# Substitutions in a minibinder against an actinomycete TIR domain

The starting design is a 63-residue minibinder that lays its first helix along the target, with further contacts from its second helix and N-terminal loop. The target is a CD-NTase-associated protein 12/Pycsar effector TIR domain-containing protein from Actinomycetes, and the sequence shown may be a single domain of it.

Target sequence: MDVERGSRLPSAGPSSRDIFVIHGRDEQVREPFFEFLRAVDLRPLEWEALVSGTGRTSPSLLDVVETALARAGAVVALLTPDDIVQLHPSLHQTGERTVETKPSLQPRPNVLVELGMALGICRDRTIIVEIGDLRPVADLGGINVIRFDGTEHTLGKLVQRLRSAGCPVDEGGNDWRSRRRFANLEAFGRKPE

Starting design: MKRNYTLEQYEGFMIGYTLALDQLEQKLIESGGKDEEAKEMFEKFLKESEEVIEAYEEEAKKQ

Here is the predicted structure of the unmutated complex.
């Protein structure tokens, strides 16, 4: 019962090769991630293009997202250290307790809202990837987070999650295993200082 | 909110808003309320999260 005919045809409807990618502003991270997804024969799509094309910020946006995600194989949320958060001492109000001034790095807020949309609509097909030294995210109720460091080990975890989501990952060859694609990402060593 | 999502789905939406609002609140504290972009995002996401919470509560009444 081997039926491979469907894998050759482009689909006008749902396609398990389509991966919506939620990302912030770090293009040095986004670009090699898109290349990695293509290296395993998947089609990375911009999540931002989906939401920007509607121009909506209301519950009707969830309807559009739900309709588009019925077509997608998975969602990958790239959490990158885009924002530095540090309370400047000169901004303390009179009479306030001394607050912790240790800086930390966080994803952009709109990335987190978009992740919430994905977790609500297609939790089982949502893959969360943390890059760099991020402020700890609260317990997500057992949701598997990949602490990605660009090594073959974490690339393998990512491939396994994509397969578990039902994506037709092509693990053939060695191109997707290359650490070169993710070498020298500034985000891996980015510090809040 | 017009769609009938499950309680578990609404909880997912709420996770995203909770994380984003917590970060925006921190940005507003850091800027002494002067970060206009963070203020606009906070007000927008707060309103959206209230709609999700209301929809969650309405769905919970149906048990």
């Amino acid at each position: 019962m081997d039926v491979e005919r469907g894998s050759r045809l482009p689909s006008a409807g749902p396609s398990s090769r389509d991966i919506f990618v939620i990302h912030g502003r770090d293009e040095q991270v986004r670009e090699p991630f898109f290349e990695f997804l293509r290296a395993v024969d998947l089609r990375p799509l911009e999540w931002e293009a989906l939401v920007s094309g509607t121009g909506r910020t209301s519950p009707s946006l969830l309807d559009v997202v739900e309709t588009a995600l019925a077509r997608a194989g998975a969602v990958v949320a790239l959490l990158t250290p885009d924002d530095i958060v540090q309370l400047h001492p000169s901004l303390h109000q009179t009479g306030e307790r001394t607050v912790e001034t240790k800086p930390s790095l966080q994803p952009r807020p709109n990335v987190l809202v978009e992740l919430g949309m994905a977790l609500g609509i297609c939790r089982d097909r949502t893959i969360i990837v943390e890059i760099g030294d991020l402020r700890p995210v609260a317990d997500l109720g057992g949701i598997n987070v990949i602490r990605f460091d660009g090594t073959e080990h974490t690339l393998g975890k990512l491939v396994q999650r994509l397969r578990s989501a039902g994506c037709p990952v092509d693990e053939g060859g060695n191109d997707w295993r290359s650490r070169r694609r993710f070498a020298n990402l500034e985000a891996f060593g980015r510090k809040p200082e | 909110m017009k769609r009938n999502y499950t309680l578990e789905q609404y909880e997912g939406f709420m996770i995203g808003y909770t994380l984003a609002l917590d970060q925006l609140e921190q940005k507003l504290i850091e800027s002494g309320g002067k970060d206009e972009e963070a203020k606009e995002m906070f007000e927008k996401f707060l309103k959206e999260s209230e709609e999700v919470i209301e929809a969650y509560e309405e769905e919970a009444k149906k048990q």

Below, target residues are marked as such, and all others belong to the binder. Phe13, Tyr17, Ala20 and Leu24 line up along the target helix running from Pro109 to Ile121, joined by Phe45 from helix 2. Around this largely nonpolar center, Arg3, Lys27 and Glu37 form salt bridges. All structures and outcomes here are computed, and nothing has been measured.

(1) Glu51→Arg reverses a charge on helix 2, at a position with no lasting target contact. The substitution is expected to reduce affinity, so the starting design remains the template. Arg51 also stays free of the target, while Glu8 gains a salt bridge to target Arg123. These contacts do not explain the decline.

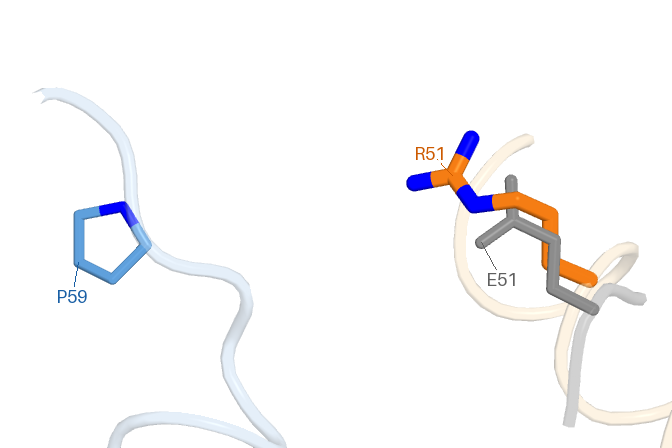
Glu51→Arg is shown with target Pro59; in close-ups the old side chain is gray, the new one orange and target residues blue. The close-ups each come from a single predicted structure, whose polar contacts are dashed; the text follows the consensus of the predictions, so the two can differ.

(2) Ala20→Glu replaces a helix 1 methyl group that rests on target Pro109. By the model, the variant is far less likely to bind. It cannot be placed reliably on the target, probably because a longer, charged side chain fits poorly in this tight, nonpolar spot.

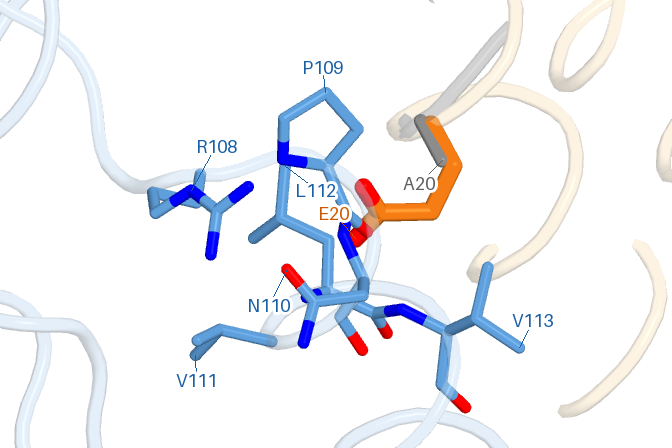
Ala20→Glu is overlaid on the template's pose, with target residues Arg108 through Val113.

(3) Phe13→Tyr adds a hydroxyl to a helix 1 ring lying against target Leu62, Met117, Gly120 and Ile121. The modelled interaction gets much weaker. No well-defined binding mode emerges, which suggests that this hydrophobic patch offers the hydroxyl too little room or no hydrogen-bond partner.

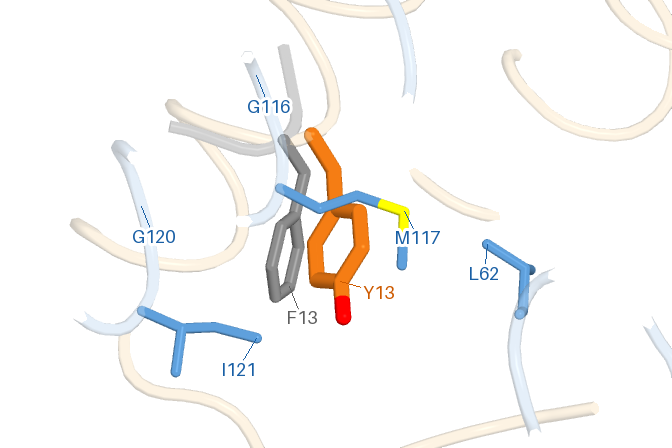
Phe13→Tyr is shown among target Leu62, Gly116, Met117, Gly120 and Ile121.

(4) Ala20→Met puts a long, nonpolar side chain where alanine meets target Pro109. This is expected to reduce affinity greatly, and the binder's placement is again uncertain. Since methionine and glutamate both fare badly, size is the likelier problem than charge alone.

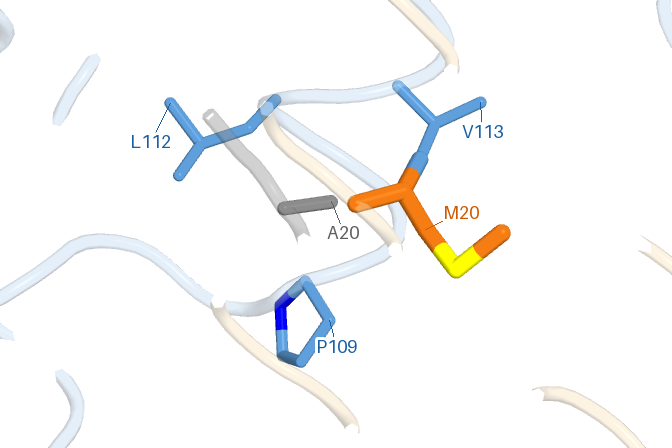
Ala20→Met is shown with target Pro109, Leu112 and Val113.

(5) Leu19→Gln makes polar a helix 1 position that contacts target Leu112 and Val137. The model finds this variant much less likely to bind. Gln19 only grazes target Leu112 and Asp139, and Ile29 loses target Leu87, although Gln9 gains a hydrogen bond to the backbone of target Gly120. The amide is presumably a poor replacement for leucine's hydrophobic packing.

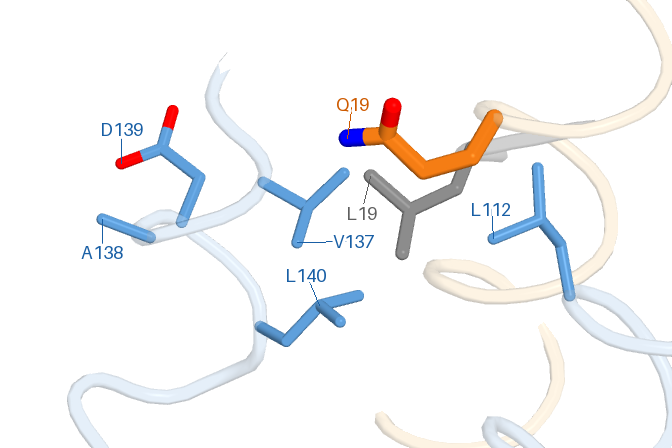
Leu19→Gln is shown with target Leu112 and the target stretch from Val137 to Leu140.

(6) Gln23→Lys exchanges a helix 1 amide that lies against target Gln106 and hydrogen-bonds to it. The modelled interaction gets weaker. Lys23 keeps the contact but not the bond, while Tyr17 picks up target Met117. Glutamine can both donate and accept hydrogen bonds, which may suit this site better than lysine's donor-only tip.

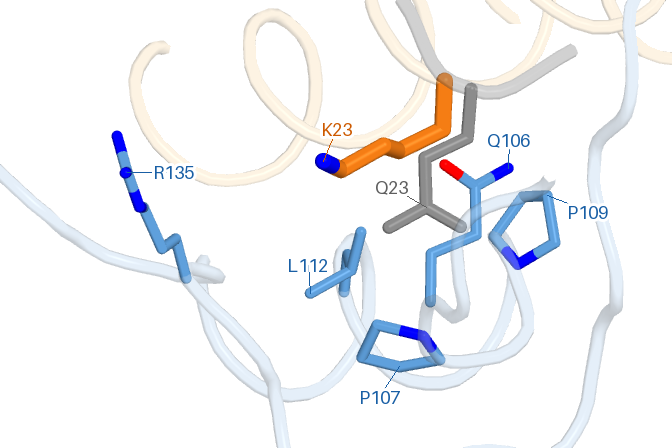
Gln23→Lys is shown with target Gln106, Pro107, Pro109, Leu112 and Arg135.

(7) Lys44→Arg/Phe45→Leu changes neighbors on helix 2. Lys44 has no persistent target partner, whereas Phe45 covers target Pro109, Asn110 and Val113. The pair is expected to reduce affinity sharply. Arg44 remains unengaged and Leu45 merely brushes target Val113; elsewhere, Tyr17 gains target Met117 and Ile29 loses target Leu87. Loss of the broad ring is the likely cause, though neither substitution is tested alone.

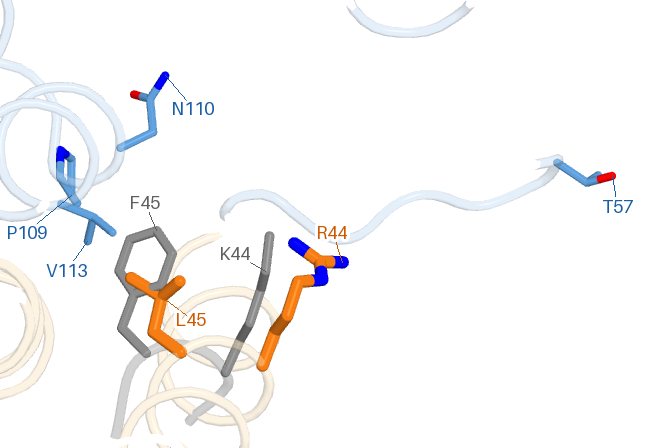
Lys44→Arg/Phe45→Leu is shown with target Thr57, Pro109, Asn110 and Val113.

(8) Gly12→Ile/Gln26→Leu alters two sites on helix 1. Gly12 scarcely reaches target Gly116, Leu119, Gly120 and Arg123, and Gln26 rests on target Val85. The modelled interaction gets stronger, and this variant becomes the template. Ile12 settles against target Gly116, Leu119 and Gly120, and Leu26 against target Leu87. Gln9 bonds to the backbone of target Gly120, Tyr17 adds target Met117, and Gln23 switches its hydrogen bond from target Gln106 to target Asp83. Leu19 loses target Val137, and Ile29 loses target Leu87. Isoleucine plausibly fills a hollow over the target's glycines and favors the helix more than glycine does, but the gain belongs to the pair.

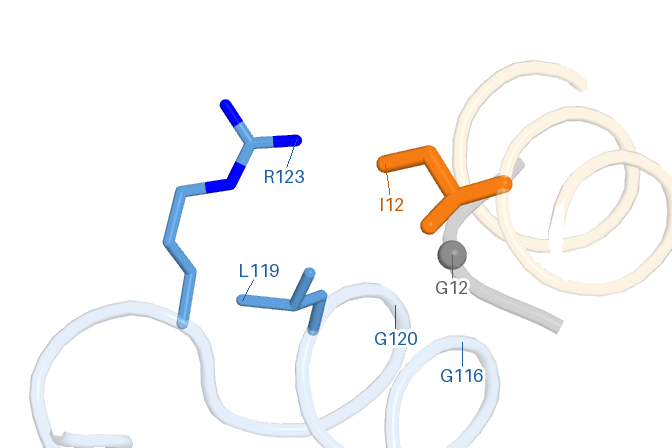
Gly12→Ile is shown with target Gly116, Leu119, Gly120 and Arg123.

(9) Gln23→Lys recurs on the new template. Here Gln23 hydrogen-bonds to target Asp83 and the backbone of target Pro107, and contacts target Val85, Gln106 and Pro109. The variant is far less likely to bind, by the model. Lys23 touches and bonds to target Gln106 alone. The penalty may be larger than in variant 6 because the amide now has a richer network to lose.

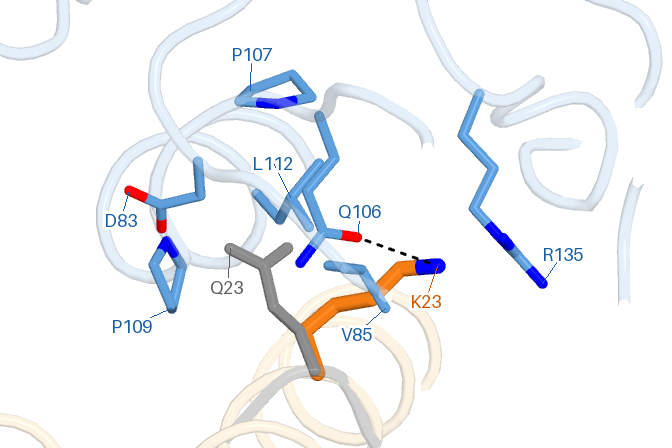
Gln23→Lys is shown with target Asp83, Val85, Gln106, Pro107 and Pro109.

(10) Leu24→Val shortens a helix 1 side chain that leans on target Pro109. The substitution is expected to reduce affinity. Val24 retains that partner, so the contacts offer no clear explanation, although valine's shorter reach or lower helix propensity could contribute.

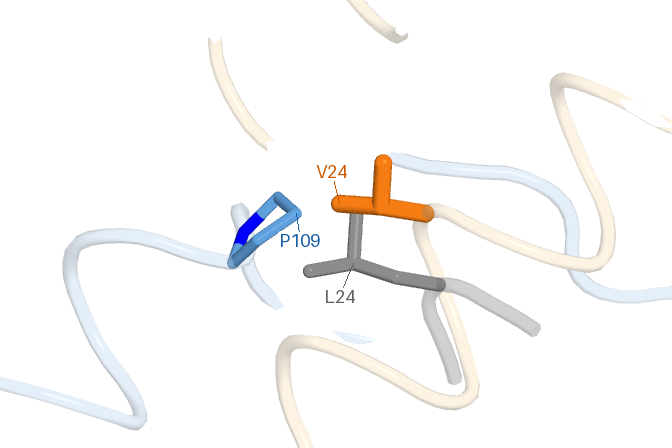
Leu24→Val is shown beside target Pro109.

(11) Glu30→Ser removes a charge late in helix 1, in glancing contact with target Gln86 and His88. The modelled interaction is essentially unchanged, and the template is kept. Ser30 skims the same residues, consistent with a peripheral position that contributes little.

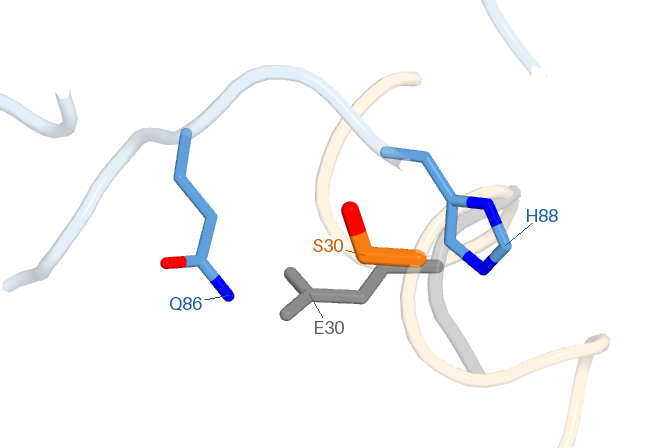
Glu30→Ser is shown with target Gln86 and His88.

(12) Phe13→Ile swaps the ring resting on target Met117, Gly120 and Ile121 for a branched aliphatic group. This is expected to enhance affinity, and the variant becomes the template. Ile13 holds target Met117 and Ile121 but not target Gly120, and Ile12 loses target Gly116. Added contacts therefore do not explain the gain. Taken with the tyrosine result, it suggests that the patch prefers a compact, wholly nonpolar side chain.

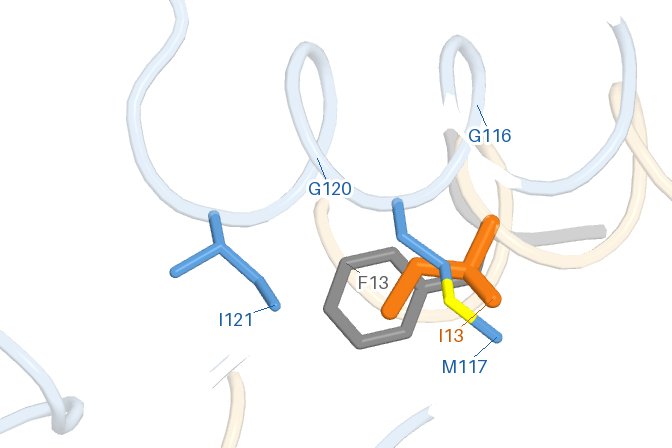
Phe13→Ile is shown with target Gly116, Met117, Gly120 and Ile121.

(13) Gln9→Asn/Leu26→Lys shortens the helix 1 amide bonded to the backbone of target Gly120 and replaces the leucine on target Leu87. By the model, the variant is about as likely to bind as the template, which is retained. Asn9 preserves the bond, while Lys26 sits near the like charge of target Arg135. Tyr5, Tyr10 and Ile13 gain packing against target Glu66, Leu62 and Gly120, respectively, and Met1 leaves target Leu62. Either position 26 is tolerant or, perhaps, gains elsewhere offset the repulsion.

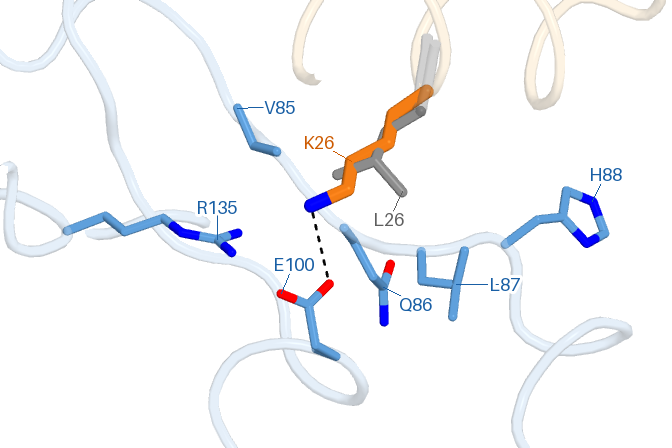
Leu26→Lys is shown with target Val85, Gln86, Leu87, His88, Glu100 and Arg135.

(14) Leu24→Phe/Leu26→Ile changes the leucines that contact target Pro109 and Leu87, respectively. The modelled interaction gets far weaker. Phe24 still meets target Pro109, but Ile26 only grazes target Gln86. Gln23 loses its bond to the backbone of target Pro107, Met41 loses target Pro109 and Met1 loses target Leu62, while Glu48 gains contact with target Ser60 and a bond to the backbone of target Leu61. The bulkier ring may displace its neighbors around the proline, though the two effects cannot be separated.

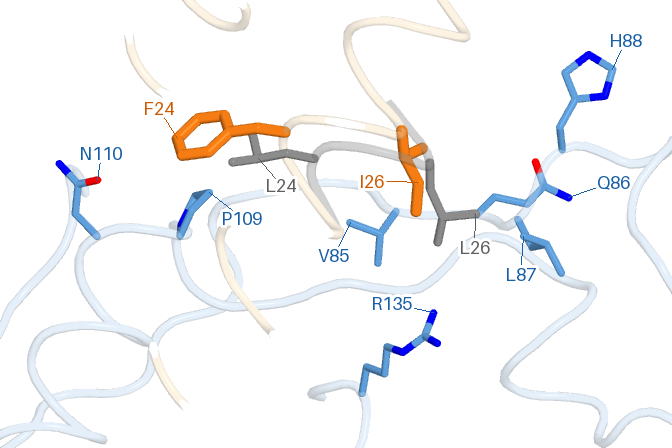
Leu24→Phe/Leu26→Ile is shown with target Val85 through His88, and target Pro109, Asn110 and Arg135.

(15) Thr6→Leu/Leu19→Lys alters a loop residue with no stable target contact and the leucine now resting on target Leu140. The model rates the variant less likely to bind. Leu6 stays unengaged, while Lys19 keeps target Leu140 and forms a salt bridge with target Asp139. Tyr10 and Ile13 replace Met1 on target Leu62, Met41 gains target Asn110, and Tyr5 loses target Glu66 and Ile121. As with glutamine, polarity at position 19 may be costly, though the loop substitution could also be responsible.

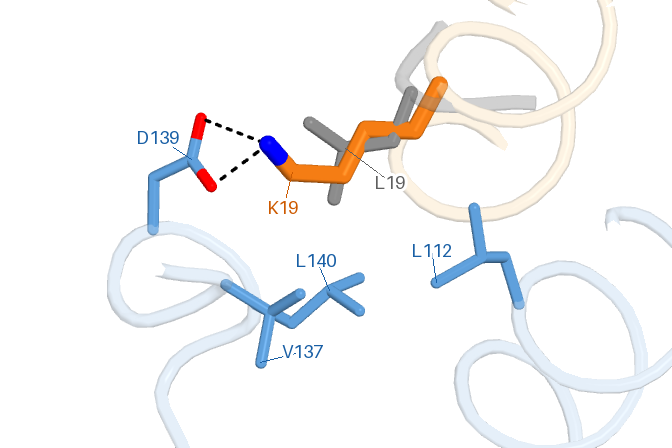
Leu19→Lys is shown with target Leu112, Val137, Asp139 and Leu140.

(16) Phe45→Ala/Glu59→Phe replaces the helix 2 ring spanning target Leu61, Pro109, Asn110 and Val113, along with a glutamate that has no regular target partner. The pair is expected to reduce affinity greatly. No dependable complex is predicted. Together with variant 7, this points to a need for the ring at position 45, although both variants carry a second substitution.

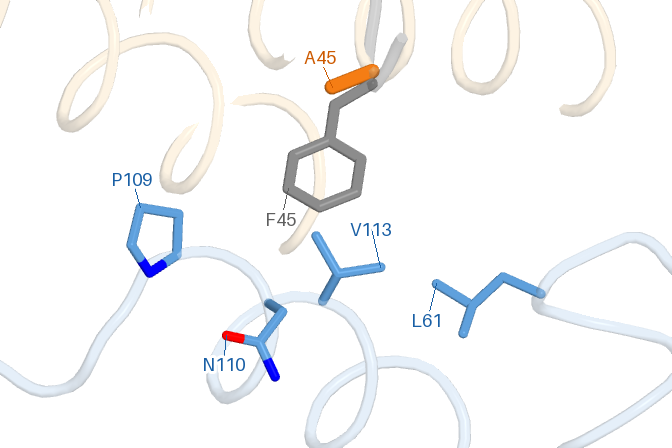
Phe45→Ala is overlaid on the template's pose, with target Leu61, Pro109, Asn110 and Val113.

The best design overall is variant 12, which carries Gly12→Ile/Phe13→Ile/Gln26→Leu. By the model, it is far more likely to bind than the starting design, and its interface is predicted with confidence.

Final design: MKRNYTLEQYEIIMIGYTLALDQLELKLIESGGKDEEAKEMFEKFLKESEEVIEAYEEEAKKQ

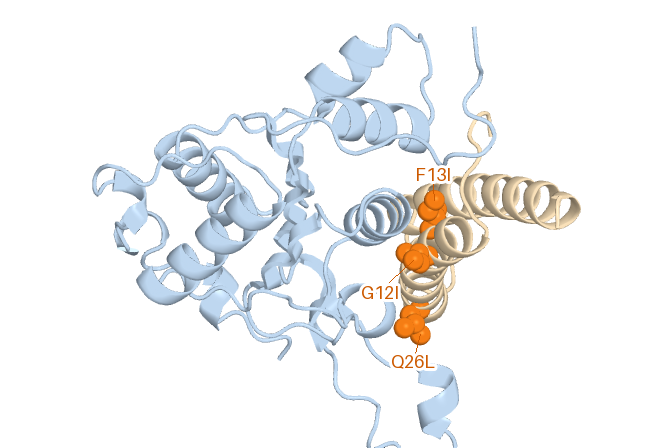
The final complex is shown with the target pale blue, the binder pale orange and side chains that differ from the start as orange spheres.

The predictions favor a binder that covers the target helix from Pro109 to Ile121 with closely fitted nonpolar side chains. Isoleucine suits position 13, against target Met117 and Ile121. Ile12, over target Leu119 and Gly120, is favored jointly with Leu26 on target Leu87. Around target Pro109, the preferred set is a small alanine at 20, leucine at 24 and, judging from paired substitutions, phenylalanine at 45. Position 19 does best with leucine near target Leu140, and position 23 with a glutamine that bonds to target Asp83 and the backbone of target Pro107. Position 30 accepts either glutamate or serine.

The predictions disfavor long side chains at 20, tyrosine at 13, polar residues at 19, lysine at 23, valine at 24 and, probably, smaller residues at 45. Arginine at 51 is also disfavored, so a position without target contacts cannot be assumed free to change.